# Editing a nanobody against a Rhodocyclales response regulator

The target is a two-component system response regulator from Rhodocyclales, or possibly one domain of it.

Target sequence: MSQTKTLTTERGTPLRLLVVVPEQEGESAVERHLARTAAPGCEVIGRAFTETQALHRYFQCVPDVVILDCAVVPEEPARLVGLLKRMAPGSCIIALVGAADSVAACAARALGADAVGLLDDLSGLLDKLAAADTV

Starting nanobody, numbered sequentially rather than by an antibody scheme: QVQLVESGGGLVQPGGRLRLSCAASGFTSDDILMQWYRQSPGTERELVAAILLVSGSTDYGDSVKGRFTISRDNAKTTVYLEMNSLKPEDTATYYCSAIERTTKYWGRGTQVTVSS

The structures and effects described here are computed predictions, and none has been verified by measurement.

## Round 1: L52I

Does L52I weaken binding? No, it is predicted to strengthen it greatly.

Position 52 lies in the binder's CDR2, where leucine rests against just one target residue, L55. Isoleucine keeps that contact and also reaches the target's E51, T52 and L83, all in helices. Nearby, the binder's S57 gains both packing and a hydrogen bond with E51.

The two side chains are the same size, but isoleucine branches closer to the backbone, so the gain probably comes from a better fit of shape. L52I becomes part of the parent sequence, the best design so far and the base for the next edit.

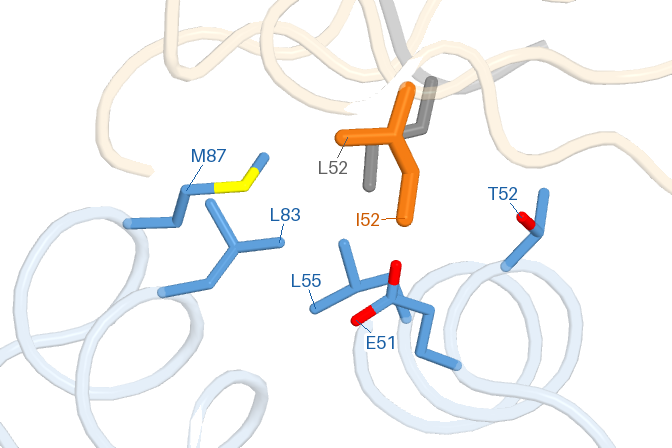
L52I beside target residues E51, T52, L55 and L83, with the old side chain in gray, the new one in orange and the target's residues in blue. Here and below, any dashes link polar atoms that lie close in one sampled model; a bond that most other predictions lack is treated as absent in the text.

## Round 2: L33N

Does the L33N variant bind the target more tightly than the parent sequence does? No, it is expected to bind far less tightly.

The binder's L33, in CDR1, lies against the target's L55 and H56. With asparagine there, the complex has no reliably predicted arrangement, so the new contacts are unknown. A likely reason for the loss is that a polar amide is costly to bury against a hydrophobic residue such as L55. The parent sequence keeps L33.

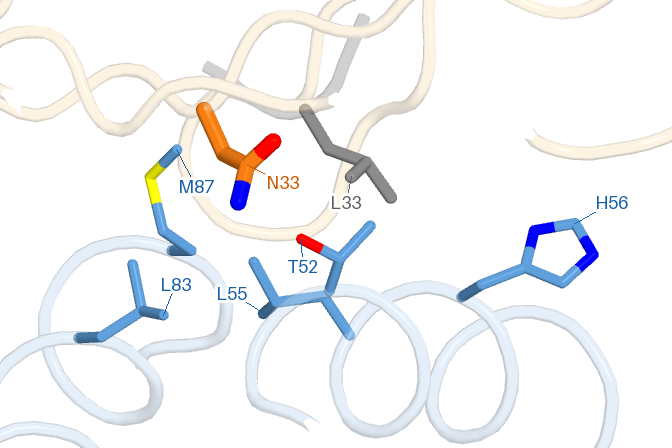
L33N with target residues T52, L55, H56, L83 and M87.

## Round 3: R101D

Could you tell whether R101D improves affinity for the target? It does not: predicted affinity drops sharply.

In CDR3, the binder's R101 donates a hydrogen bond to the backbone of the target's R86. Aspartate is much shorter and negatively charged, and its side chain cannot donate that bond. The variant cannot be placed on the target with confidence, which leaves open whether the lost bond or the new charge matters more. R101 stays.

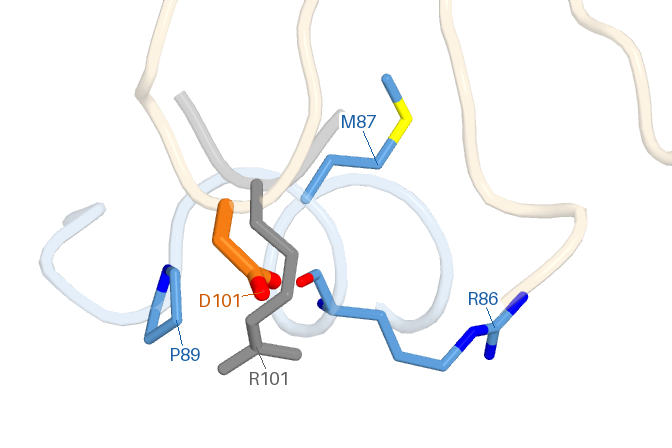
R101D near target residues R86, M87 and P89.

## Round 4: D31T

How does the D31T variant compare with the parent sequence in affinity? It falls far short in the prediction.

The binder's D31, in CDR1, touches the target's L83 and R86 and forms a salt bridge with R86. Threonine still touches both and adds the target's M87, but its link to R86 is an ordinary hydrogen bond. The binder's S57 also stops packing against the target's E51.

The extra contact apparently cannot make up for losing a pair of opposite charges, and D31 is retained.

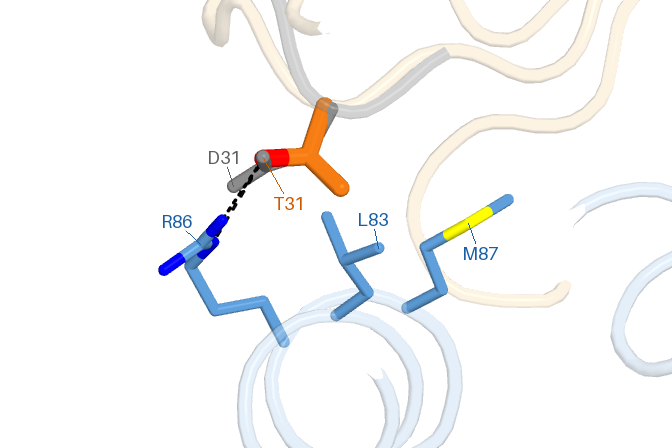
D31T with target residues L83, R86 and M87.

## Round 5: L33I

Does L33I help, hurt or make no difference? It hurts modelled binding badly.

Leucine at this CDR1 position meets the target's L55 and H56, whereas the isoleucine variant has no dependable bound structure. Both residues are hydrophobic, so shape is the probable cause. The swap that helps at binder position 52 does harm here, a reminder that a conservative edit depends on its surroundings. The edit is dropped.

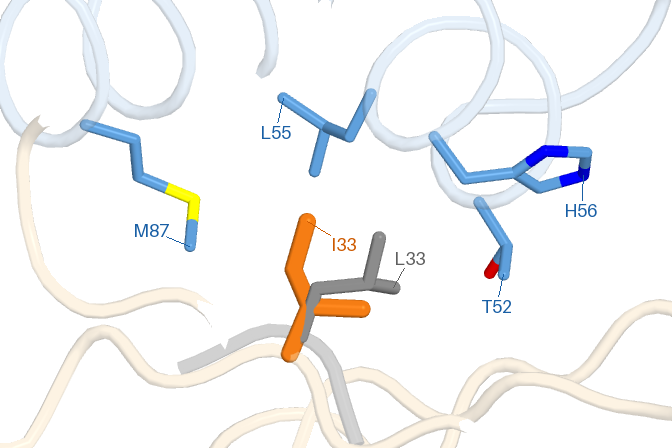
L33I beside target residues T52, L55, H56 and M87.

## Round 6: I99T

Does I99T weaken binding? Yes, it is predicted to.

The binder's I99, in CDR3, spans two hydrophobic target residues, F59 and M87. Threonine reaches only F59. Elsewhere, the binder's D31 picks up contact with M87, while its T102 loses contact with the target's A88. A smaller, more polar side chain probably covers this greasy patch less well, and the parent sequence keeps I99.

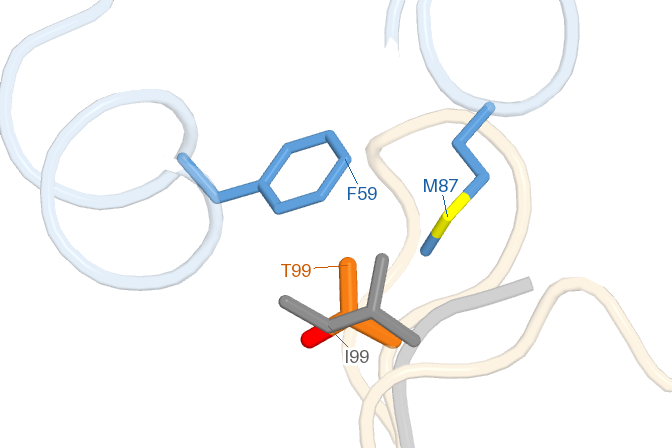
I99T with target residues F59 and M87.

## Round 7: D31W

Does the D31W variant hold the target more tightly than the parent sequence does? No, its computed binding is much weaker.

Tryptophan lies against the target's L83 and R86, as aspartate does, but cannot form the salt bridge. In CDR2, the binder also loses the packing of S57 against the target's E51 and the hydrogen bond from D59 to the target's Q53. A large ring seems a poor substitute for a negative charge here, so D31 remains.

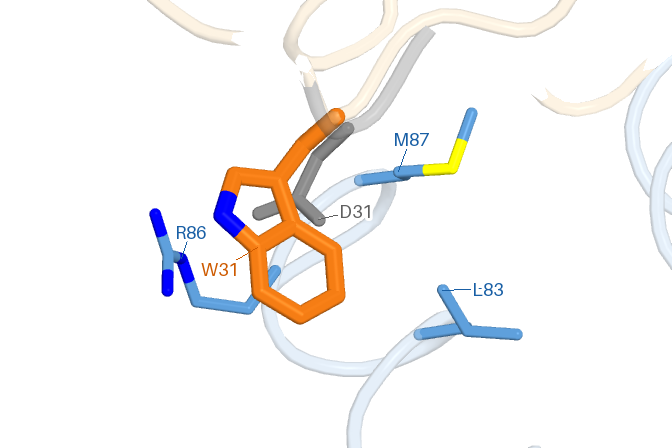
D31W near target residues L83, R86 and M87.

## Round 8: D31Y

Would you say that D31Y improves the binder's affinity? No, predicted affinity drops.

Tyrosine keeps contact with the target's L83 and R86, gives up the salt bridge and loses the same two CDR2 interactions as tryptophan. The contacts do not explain why its penalty is smaller. Threonine, tryptophan and tyrosine all remove the charge and all fare worse, which points to the pairing with R86 as the main value of D31. The parent sequence is unchanged.

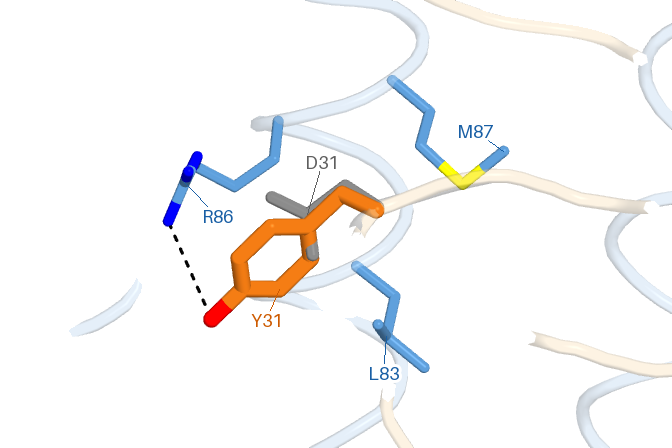
D31Y beside target residues L83, R86 and M87.

## Round 9: S55F

How does the S55F variant measure up to the parent sequence in affinity? It is predicted to outperform it by a wide margin.

The binder's S55, in CDR2, makes a hydrogen bond to the target's E51. Phenylalanine gives that up and lays its ring against the target's E51, R79 and L83. The binder's V54 now touches L83 too, and its S57 gains a hydrogen bond to R79. In exchange, the binder's D59 loses its bond to the target's Q53, and its T102 loses contact with the target's F59 and A88.

Charged residues have hydrocarbon stems that a ring can cover. Burying these along with L83 plausibly outweighs a serine hydrogen bond that water could supply. S55F joins L52I in the parent sequence.

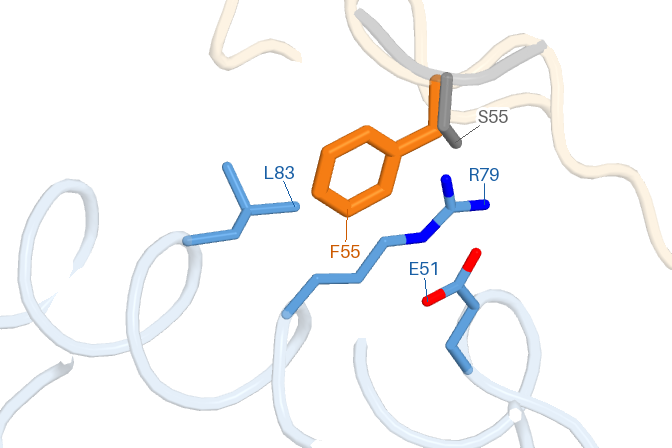
S55F with target residues E51, R79 and L83.

## Round 10: S57Y

Is S57Y helpful, harmful or neutral? It is very harmful to predicted binding.

The binder's S57, in CDR2, now hydrogen-bonds to the target's E51 and R79, sits against E51 and makes a backbone hydrogen bond with the target's T52. With tyrosine, no trustworthy placement emerges. Tyrosine also has a hydroxyl, but carries it at the far end of a ring that probably does not fit this space. S57 is kept.

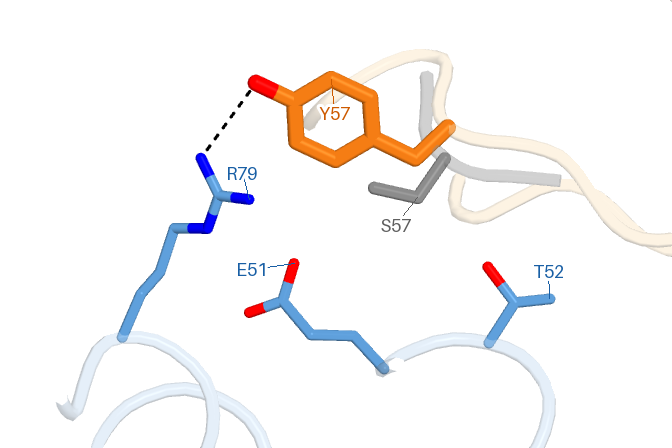
S57Y near target residues E51, T52 and R79.

## Round 11: R101N

Does R101N weaken binding? No, predicted binding looks about the same.

In the current parent sequence, R101 of CDR3 only grazes the target's F59, R86, M87 and P89. Asparagine brushes R86 and M87, and the binder's T102 regains contact with the target's F59 and A88.

Arginine therefore seems dispensable here. The earlier loss with R101D may reflect the negative charge, although that edit is made in a different parent sequence, so the comparison is imperfect. With no clear gain, R101N is not carried forward.

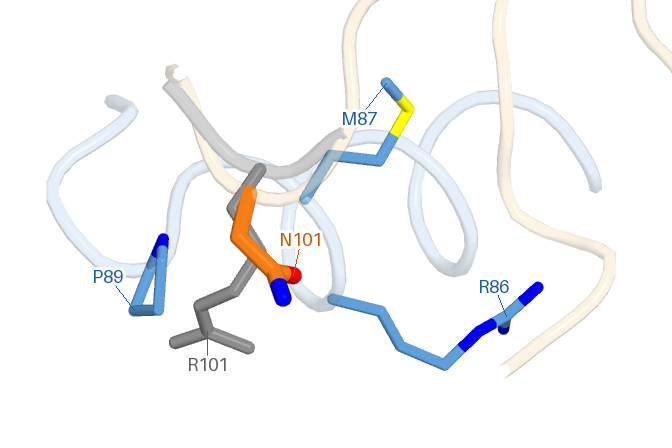
R101N with target residues R86, M87 and P89.

## Round 12: I52P

Does the I52P variant bind more tightly than the parent sequence? No, it is modelled as binding far less tightly.

Of isoleucine's target partners, proline keeps T52 and L55 but loses E51 and L83. The binder's S57 lets go of the target's E51 and R79 and gains a hydrogen bond to T52. In CDR3, T102 gains contact with the target's F59 and a backbone-to-backbone bond with M87.

These gains evidently do not compensate. Proline has less reach and constrains the backbone, which may disturb the rest of CDR2. I52 stays.

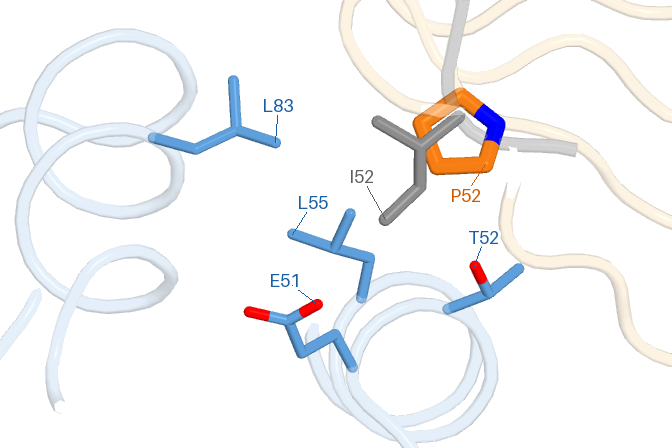
I52P beside target residues E51, T52, L55 and L83.

## Round 13: I52G

Can you say whether I52G improves affinity? It does not: computed affinity falls steeply.

Glycine removes the side chain that touches the target's E51, T52, L55 and L83, and how this variant would sit on the target is uncertain. It probably leaves a gap in the interface and makes CDR2 more flexible. The parent sequence again keeps I52.

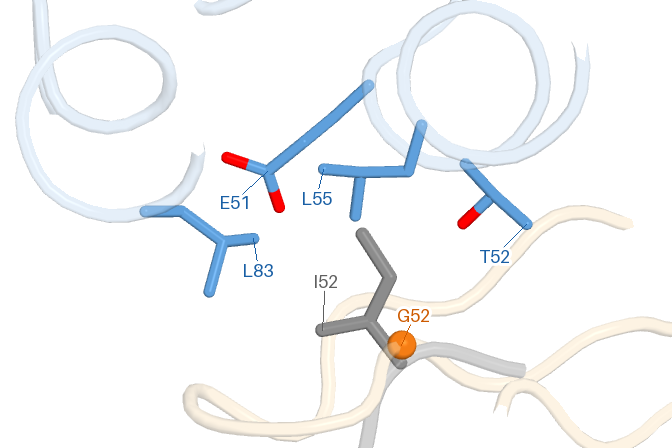
I52G with target residues E51, T52, L55 and L83.

## Round 14: S57R

Where does the S57R variant stand against the parent sequence in affinity? It is predicted to fall far short.

In place of serine's hydrogen bonds, arginine forms salt bridges with the target's E51 and E75 and rests against T52. It also brings a positive charge close to the target's R79, formerly a bonding partner, and the binder's T58 loses its backbone hydrogen bond with T52.

Repulsion and crowding probably outweigh the new salt bridges. Together with S57Y, this suggests that the position suits a small polar residue, and S57 remains.

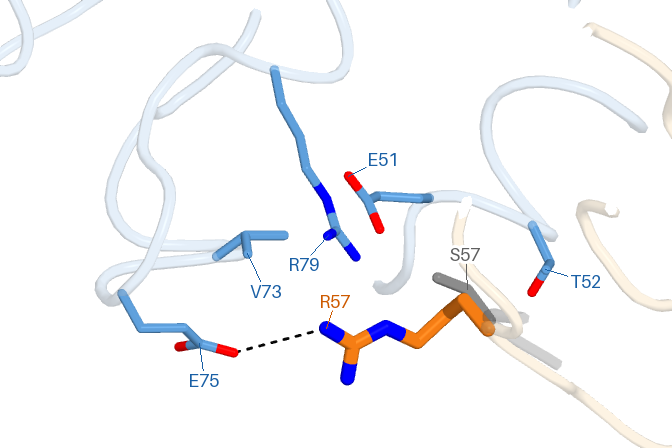
S57R among target residues E51, T52, V73, E75 and R79.

## Round 15: L33N

With S55F now in the parent sequence, does L33N help, hurt or change nothing? Once more, it severely hurts predicted binding.

The binder's L33 still lies against the target's L55 and H56, and the asparagine variant again yields no convincing complex. The improved CDR2 apparently cannot make up for losing this leucine in CDR1. The edit is set aside.

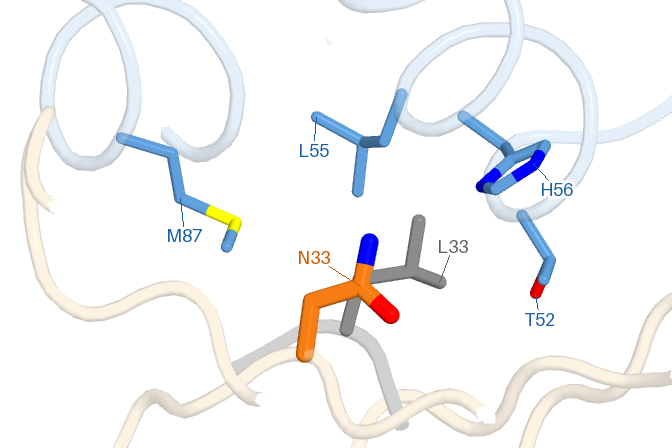
L33N near target residues T52, L55, H56 and M87.

## What the target wants from a binder

The best design carries L52I and S55F. It is predicted to bind far better than the starting nanobody, and its interface is modelled with confidence.

Final sequence: QVQLVESGGGLVQPGGRLRLSCAASGFTSDDILMQWYRQSPGTERELVAAIILVFGSTDYGDSVKGRFTISRDNAKTTVYLEMNSLKPEDTATYYCSAIERTTKYWGRGTQVTVSS

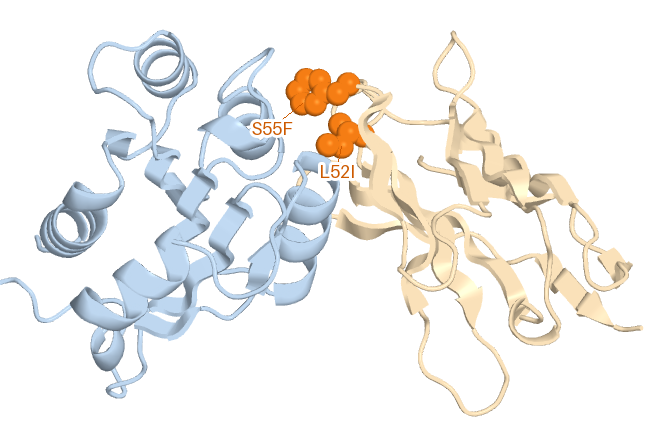
The whole final complex, with the target in pale blue, the binder in pale orange and the side chains changed by L52I and S55F as orange spheres.

The predictions favor close hydrophobic packing against the target's helices. In CDR2, that means isoleucine at 52 against the target's E51, T52, L55 and L83, and phenylalanine at 55 over E51, R79 and L83. In the other loops, they favor leucine at 33 against the target's L55 and H56, and isoleucine at 99 across F59 and M87.

Among polar residues, they favor a negative charge at binder position 31 to pair with the target's R86, and a small hydrogen-bonding serine at 57 beside E51 and R79. The binder's Q35, L47, V54, T58 and D59 also make contacts, but their preferences are untested. Position 101 tolerates asparagine as well as arginine.

The predictions argue against neutral residues at 31, polar or differently branched ones at 33, proline or glycine at 52, bulk at 57, a smaller polar residue at 99 and aspartate at 101.